# Side-chain changes in a minibinder for a GntR family regulator

The target is a DNA-binding transcriptional regulator of the GntR family, from Nevskiales.

Target sequence: MSPSDTAVPAKPRSRRTVTVAADAELDSRDMPSAGSSVNTADAGASSAAAGSVQLAYERICSTIMDHTLPPGTRLIEHRLCEIFGLGRTRVRQVLQRLANERLVTLLPNRGAEVSKPSPQDALDIFEARRLLEPGIVEKFLQVARRADMQRIRDHLAQEKAAWRSNDRRAMIRLSGEFHLIIAEVAGNATLLELMRELVSRSSLIVCLYQSPGTQTCPPDEHQELVTALEKRAPEAASLMLHHLQHVLDGLQLDVQRPRGVDLRAVLGGEQRS

Starting binder sequence: FAEFIAWLMSQANSEAGRRRVIAELEAIAEDIRQELLEVGERGPGPANIALDDELFMQMGLVRKALRRARQ

Predicted starting complex, target first:
């Protein structure tokens, strides 16, 4: 290929897609017409690059959820290109998807930054979760089989292990995934997609506003929920409702980021991590 | 256990009583936390799983009481 081959950056970067083989199925559905109508190895490299898009999206989402990428973190386009072996167009596609889900804020020609939800966003998100998740629990109880109960039990065991080892990143990730397992078993794909967004945004909120005393909390409320789910107790949905309210109550939403000296801020300190 | 926590909460009738109840609940939570660490060291087994579940349930009751007392 001539020097104009540099105008086809995806081709030299086909190796960047090696890390996404597990997710290629979703990308093949996203590109059926393009994949079938293209010529040769360039078409194969383009399909592999599309598979890498899904992996990059999932990796970034996961690292946002576990606070590895905290709110306000800059996501620089060329750094993401290097990390994931993707061309600029594909990285912009990933960032646009994350922005549509409100996990990042796009910065014109500069990539993105991890979103910083407001106190009002926190109230709104937890209200939405309180409206949806009790009903999702009820659907779970209607359809869950023994294997599904074992799945949620095994997840609780992982939460307990993470708490015992003081693995804060795993505690945060597993705490959110608990709710996604319930939504997945409940079997409504639309509710699951809504829950993915709400849980991811809740993780950002917890990162910003969590009281220091709650950062090491044991998974006792998830234990209570699992016990109720295993007994198929009618109060399981109300326990979820109260659990979500307790999480919200544990947030310091009235703490503002001061610029100068404020008597409230001085007496209570500024921000905490 | 629930009855014991309810009795303790009944003692929070004044500001001084509330502070004492909070301190006692915090001490109980710390005791349960230590018991949970000890159970984790013993490894898996049906009796340990049942005890582990019960201790986490007790921790939940204590933490609910703490939230109420601190309001």
């Amino acid at each position: 290929m001539s020097p104009s081959d540099t105008a086809v950056p995806a081709k030299p970067r086909s190796r960047r897609t090696v890390t996404v083989a597990a997710d290629a199925e979703l990308d093949s559905r996203d590109m059926p017409s393009a994949g079938s109508s293209v010529n040769t190895a360039d078409a194969g490299a383009s399909s592999a690059a599309a598979g890498s898009v899904q992996l990059a999206y999932e990796r970034i989402c996961s690292t946002i959820m576990d606070h590895t990428l905290p709110p306000g973190t800059r996501l620089i386009e060329h750094r993401l290109c290097e990390i994931f072996g993707l061309g600029r167009t594909r990285v912009r596609q990933v960032l646009q998807r994350l922005a549509n889900e409100r996990l990042v804020t796009l910065l014109p020609n500069r990539g993105a930054e991890v979103s910083k939800p407001s106190p009002q966003d926190a109230l709104d998100i937890f209200e939405a979760r309180r409206l949806l998740e009790p009903g999702i629990v009820e659907k779970f109880l209607q359809v869950a089989r023994r294997a599904d109960m074992q799945r949620i039990r095994d997840h609780l065991a992982q939460e307990k292990a993470a708490w015992r080892s003081n693995d804060r990143r795993a505690m945060i990730r597993l705490s959110g995934e608990f709710h996604l397992i319930i939504a997945e078993v409940a079997g409504n794909a639309t509710l699951l997609e809504l829950m993915r967004e709400l849980v991811s945004r809740s993780s950002l909120i917890v990162c910003l506003y969590q009281s220091p005393g709650t950062q090491t909390c044991p998974p006792d409320e998830h234990q209570e929920l699992v016990t109720a789910l295993e007994k198929r107790a009618p109060e399981a949905a109300s326990l979820m409702l109260h659990h979500l309210q307790h999480v919200l109550d544990g947030l310091q939403l009235d703490v503002q980021r001061p610029r100068g000296v404020d008597l409230r801020a001085v007496l209570g300190g500024e921000q905490r991590s | 256990f629930a009855e014991f926590i309810a009795w303790l909460m009944s003692q929070a009738n004044s500001e001084a009583g509330r502070r004492r109840v909070i301190a006692e609940l915090e001490a109980i939570a710390e005791d349960i936390r230590q018991e949970l660490l000890e159970v984790g060291e013993r490894g898996p087994g049906p009796a340990n799983i049942a005890l582990d579940d019960e201790l986490f349930m007790q921790m939940g009751l204590v933490r609910k009481a703490l939230r109420r007392a601190r309001q």

All structures and binding outcomes here are computed predictions, and none has been measured.

Round 1. What is the expected binding outcome of M57L, in helix 3 of the binder? Prediction: Probably improved binding over the starting design. Met57 rests against the target's Gln223 and Glu224, and leucine keeps the same partners, so the contacts alone do not explain the gain. Leucine is less flexible than methionine and may give up less freedom on settling there. This variant becomes the running best.

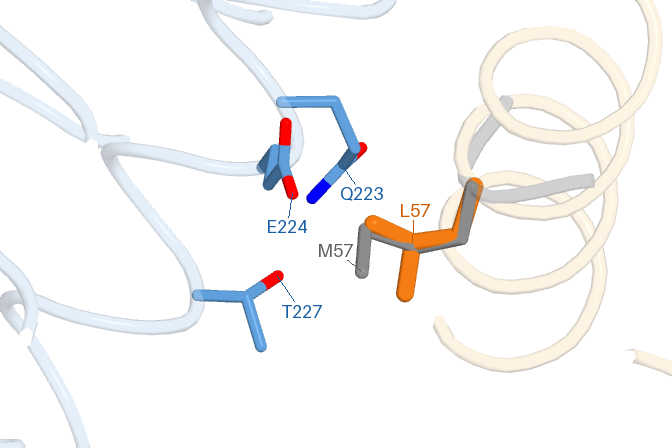
M57L, with the old side chain in gray, the new one in orange, and target residues Gln223, Glu224 and Thr227 in blue. The close-ups each come from a single predicted structure, whose polar contacts are dashed; the text counts only contacts that most of the models share.

Round 2. Do K64S and R67M, both in helix 3, make a better, worse or equivalent binder? Prediction: A worse binder. Lys64 and Arg67 form salt bridges with the target's Glu224 and Glu221, respectively. Ser64 finds no lasting partner, while Met67 lies against target His246, and binder Phe56 gains contact with target Asp220. Removing positive charge beside this acidic patch is a plausible cost, though the changes cannot be judged separately. Neither is kept.

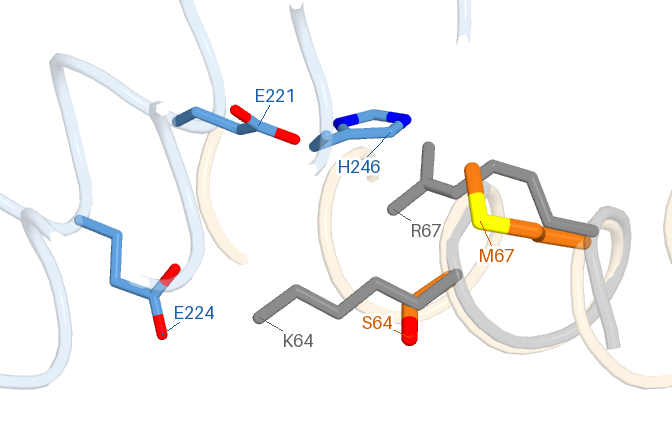
K64S and R67M, shown with target residues Glu221, Glu224 and His246.

Round 3. Is binding better after R63W, or not? Prediction: No, it is worse. Arg63, in helix 3, lies along the target's Cys217, Pro218 and Asp220 and forms a salt bridge with that aspartate. Tryptophan only grazes Pro218. Its rigid, neutral ring cannot replace the charge pair and seems to fit this surface poorly. The running best keeps Arg63.

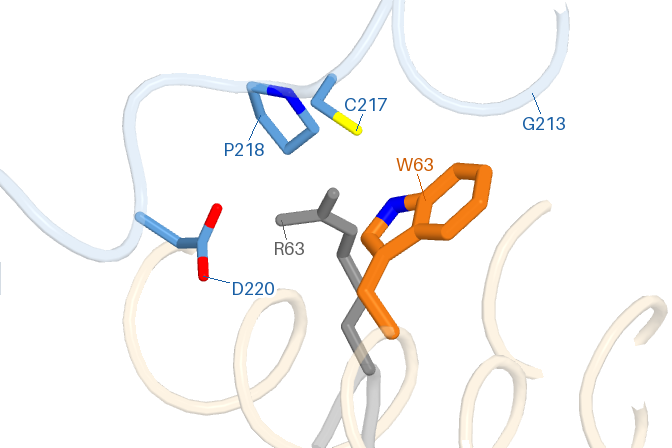
R63W beside target residues Cys217, Pro218 and Asp220.

Round 4. What is the expected effect of L57V on binding? Prediction: Probably diminished binding. Leu57 reaches the target's Gln223 and Glu224, whereas valine just brushes Gln223. Valine is also hydrophobic, but it is a carbon shorter, which suggests that this position needs enough length to span the gap to the target helix. Leu57 stays.

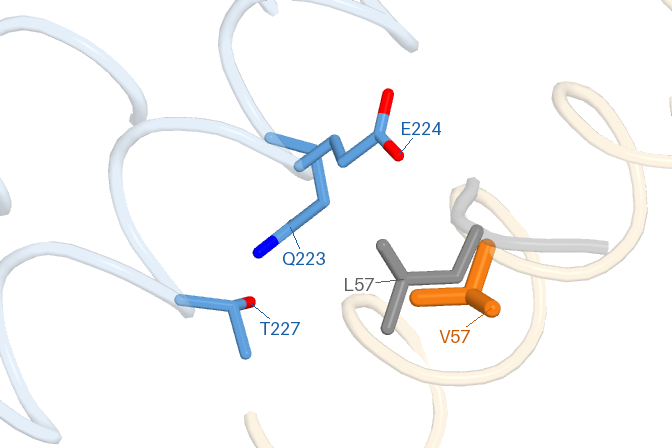
L57V, shown with target residues Gln223, Glu224 and Thr227.

Round 5. Does L57T give a better binder, a worse one or an equivalent one? Prediction: A far worse binder. Leucine sits against the target's Gln223 and Glu224, but the threonine variant cannot be placed reliably on the target. Threonine is short, polar and branched close to the backbone, a combination that may harm both the packing and the binder's helix. There are no dependable new contacts to confirm this. The change is dropped.

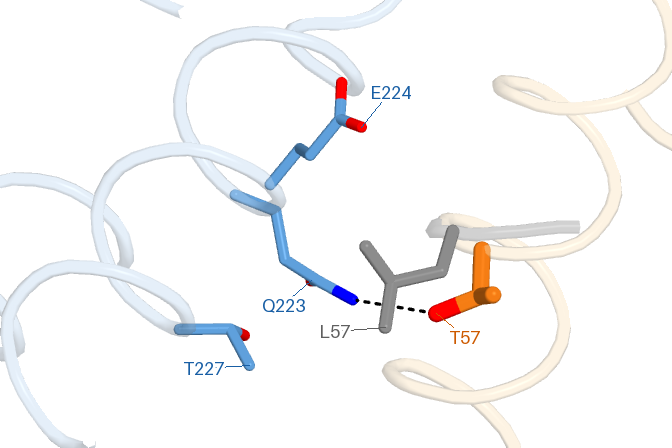
L57T, with Gln223, Glu224 and Thr227 of the target.

Round 6. Is binding better after F4Y and F56W together, or not? Prediction: Yes, it is better. Position 4, in helix 1, has no steady contact with the target as either residue. In helix 3, Trp56 retains phenylalanine's contacts with target Lys160, Trp163, Pro219 and Gln223, and trades Pro218 for Asp220. The binder shifts, bringing its Leu37 against target Trp163 and taking its Arg63 off target Cys217. The larger ring may fill the site more fully, but neither change is tested alone. Both enter the running best.

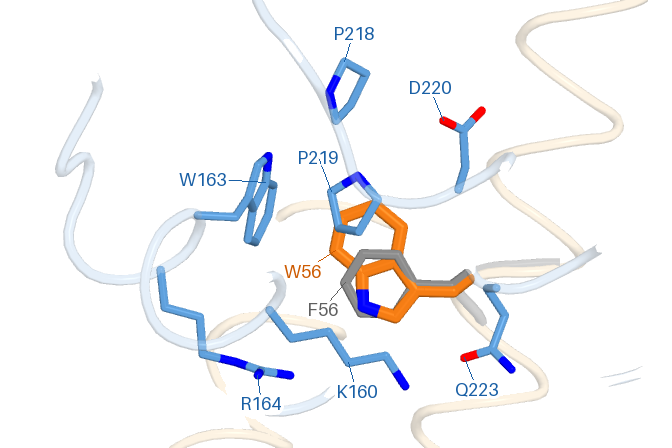
F56W among target residues Lys160, Trp163, Pro218, Pro219, Asp220 and Gln223.

Round 7. What binding outcome is expected from G40W, in helix 2, combined with R63L? Prediction: Probably weaker binding. Trp40 leans on the target's Arg164, which glycine hardly reaches, while Leu63 still touches target Asp220 but cannot form a salt bridge. The pose moves: binder Leu36 loses its backbone hydrogen bond to Arg164, binder Leu37 leaves target Trp163, and binder Asp53 approaches the like charge of target Glu230. These costs appear to outweigh the added packing, and the pair is set aside.

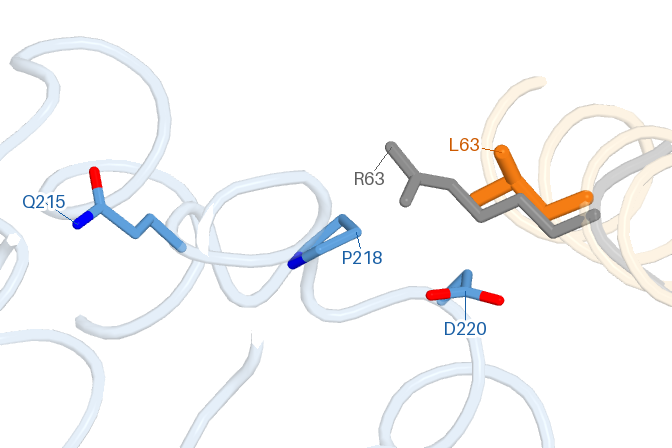
R63L near target residues Gln215, Pro218 and Asp220.

Round 8. With W56K and K64L, is the binder better, worse or equivalent? Prediction: Far worse. In the running best, Trp56 nestles among the target's Lys160, Trp163, Pro219, Asp220 and Gln223, and Lys64 pairs with target Glu224. The variant yields no trustworthy bound arrangement. Replacing a broad ring with a positive charge near Lys160 could be damaging, as could losing the salt bridge. Neither change is carried forward.

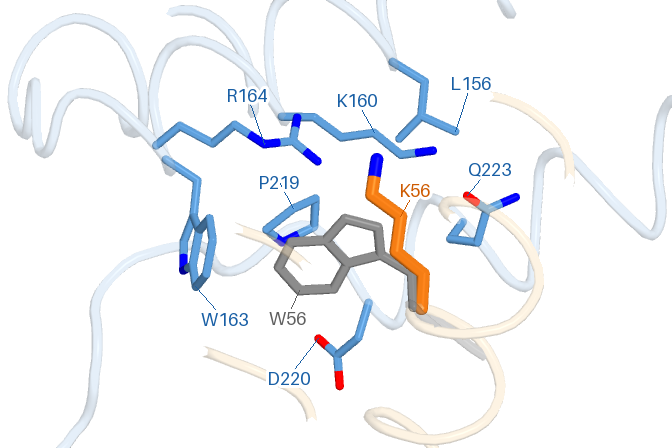
W56K, with the variant laid onto the earlier design's pose near target residues Lys160, Trp163, Pro219 and Gln223.

Round 9. Does K64I improve binding, or not? Prediction: No, binding is worse. Lys64 forms a salt bridge with the target's Glu224, whereas isoleucine settles against target His246. The binder repositions, and its Arg67 loses the bridge to target Glu221. A hydrophobic contact seems a poor substitute for lysine's charge on this acidic stretch. The running best retains Lys64.

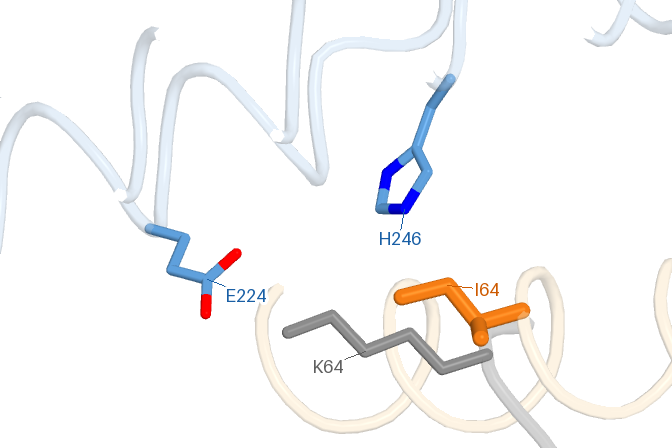
K64I, shown with target residues Glu224 and His246.

Round 10. What is the expected binding outcome of L37I? Prediction: Probably about unchanged. At this helix 2 position, leucine and isoleucine each rest on the target's Trp163, although the pose shifts. They are hydrophobic residues of equal size, and the target's ring apparently accepts either branching pattern. With no clear gain, Leu37 remains.

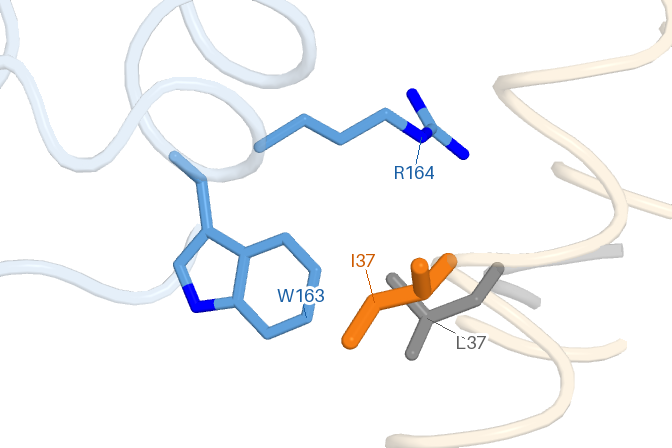
L37I beside target residues Trp163 and Arg164.

Round 11. Do W56L and R63Y make a better, worse or equivalent binder? Prediction: A much worse binder. The changes remove the ring that Trp56 sets between the target's Trp163 and Pro219, along with the charge that Arg63 offers to target Asp220. No convincing pose emerges for the variant. Leucine covers less surface than tryptophan, and tyrosine is neutral, so either or both could be responsible. The running best is unchanged.

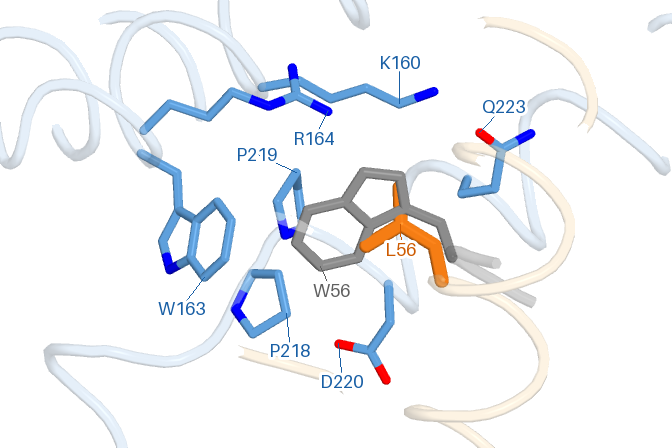
W56L, with target residues including Lys160, Trp163, Pro219 and Asp220.

Round 12. Is binding better after D52Y, or not? Prediction: No, it is far worse. Asp52, in helix 3, forms salt bridges with the target's Lys160 and Arg164. With tyrosine there, the binder's placement becomes uncertain. This single change shows that the position matters, probably because a small acidic group suits these basic neighbors in a way a bulky, neutral ring cannot. Asp52 is retained.

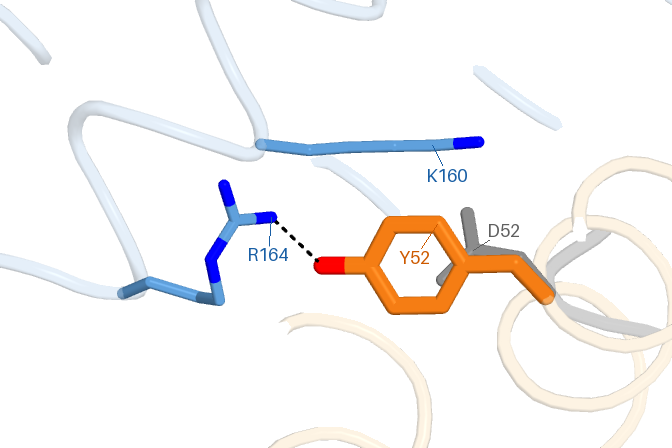
D52Y, shown with target residues Lys160 and Arg164.

Round 13. How is L57G expected to affect binding? Prediction: Binding probably weakens. Leucine's contacts with the target's Gln223 and Glu224 disappear, glycine makes no lasting contact of its own, and the pose shifts. The missing side chain is a likely cause, and glycine's flexibility may also loosen the helix. Leu57 stays in the running best.

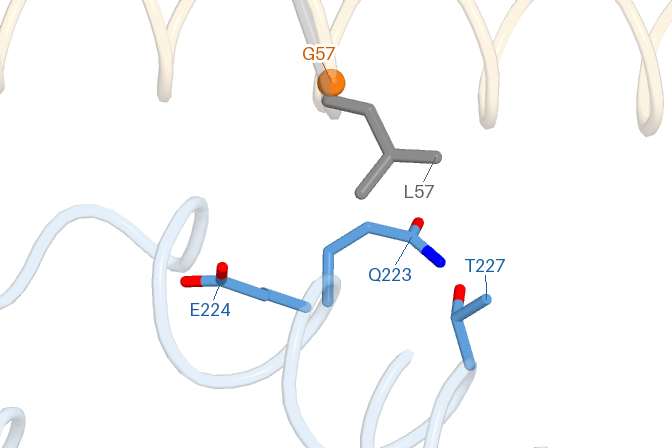
L57G near target residues Gln223, Glu224 and Thr227.

Round 14. Is the binder better, worse or equivalent with R67E? Prediction: Roughly equivalent. Reversing the charge removes the salt bridge to the target's Glu221. In a shifted pose, however, Glu67 still lies against target His246 and hydrogen bonds to it, as arginine does. This suggests that the Glu221 bridge is dispensable, at least while the histidine contacts hold. Arg67 is kept.

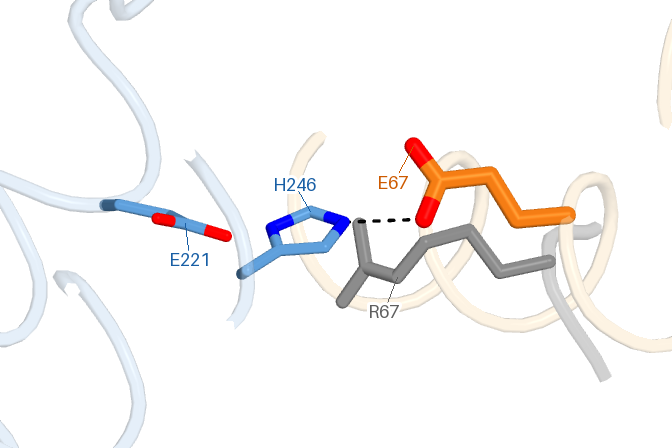
R67E beside target residues Glu221 and His246.

Round 15. Does binding improve with Q58R, or not? Prediction: Yes, it improves. Neither glutamine nor arginine at this helix 3 position stays in touch with the target, so direct contacts do not explain the result. The pose does shift, and an indirect effect through overall charge or helix stability is possible. Arg58 joins the running best.

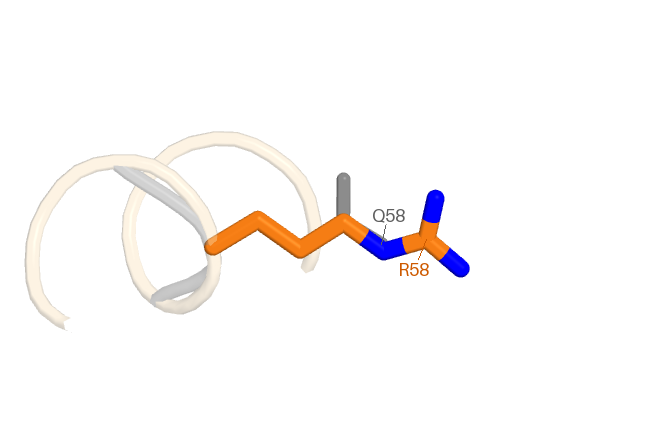
Q58R, with the old binder laid onto the new pose and no target residue close enough to be drawn.

Round 16. What is the expected binding outcome of L57S? Prediction: Probably diminished binding. Serine makes only glancing contact with the target's Gln223, where leucine meets both Gln223 and Glu224. As with valine, threonine and glycine, the residue seems too short for the gap. Leucine is retained.

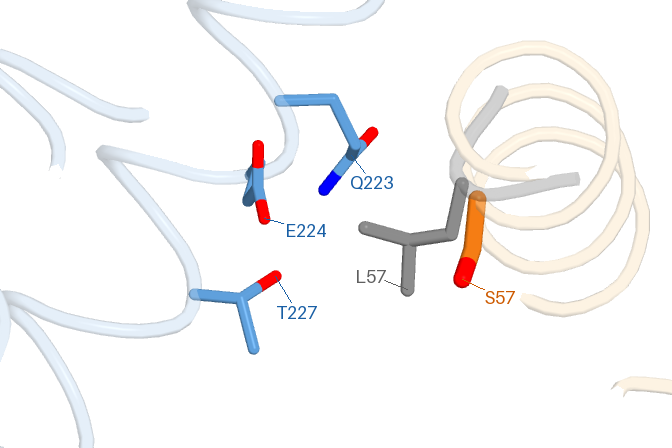
L57S, shown with target residues Gln223, Glu224 and Thr227.

Round 17. Do L36M and D53L give a better, worse or equivalent binder? Prediction: A far worse binder. Leu36, in helix 2, rests on the target's Trp163 and makes a backbone hydrogen bond to its Arg164. Asp53, in helix 3, forms salt bridges with target Arg153 and Lys160 and touches Gln223. The variant has no reliable pose to compare. Losing the acid beside a basic patch is a plausible cause, but methionine's part cannot be separated out. Both changes are discarded.

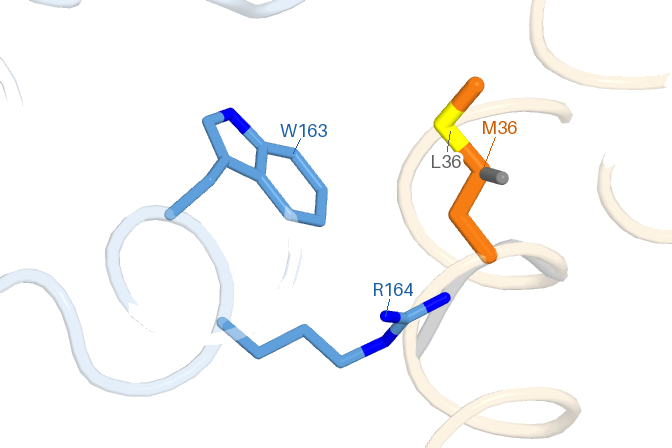
L36M, with the variant laid onto the earlier design's pose beside target residues Trp163 and Arg164.

The best design overall is the round 15 variant, which carries F4Y, F56W, M57L and Q58R. It is predicted to bind far better than the starting design, and its interface is modelled with confidence.

Final binder sequence: FAEYIAWLMSQANSEAGRRRVIAELEAIAEDIRQELLEVGERGPGPANIALDDELWLRMGLVRKALRRARQ

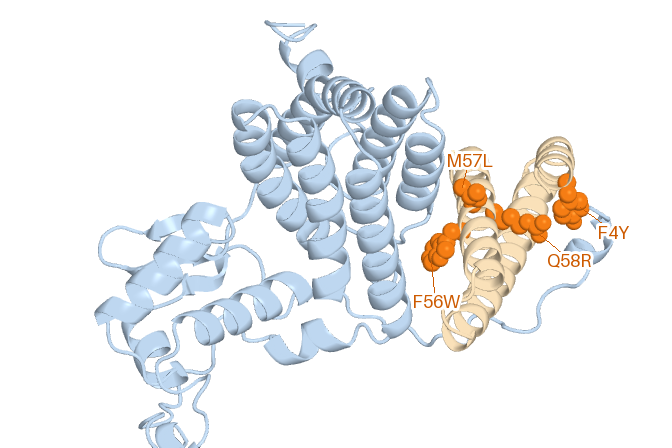
The whole final complex, with the target in pale blue, the binder in pale orange and the side chains that differ from the start as orange spheres.

Against this target, the predictions favor a hydrophobic center flanked by complementary charges, mostly on binder helix 3. At position 56 they favor a large aromatic side chain lying among target Lys160, Trp163, Pro219 and Gln223, although that position is only ever changed alongside another. At position 57, leucine ranks above methionine and every shorter residue tried. From helix 2, Arg33, Leu36 and Leu37 cover target Trp163, and isoleucine serves about equally well at 37.

On one flank, the favored designs set Asp52 and Asp53 against the target's basic Arg153, Lys160 and Arg164. On the other, they pair Arg63 with target Asp220 and Lys64 with target Glu224. Binder position 67 tolerates arginine or glutamate, each of which hydrogen bonds to target His246. Arginine is also preferred to glutamine at 58, despite having no steady partner on the target.

The predictions argue against shortening the binder's side chain at 57, especially to threonine, and against trading the charges at 52, 63 or 64 for hydrophobic or aromatic groups. Paired changes suggest similar caution about removing the acid at 53 or the ring at 56.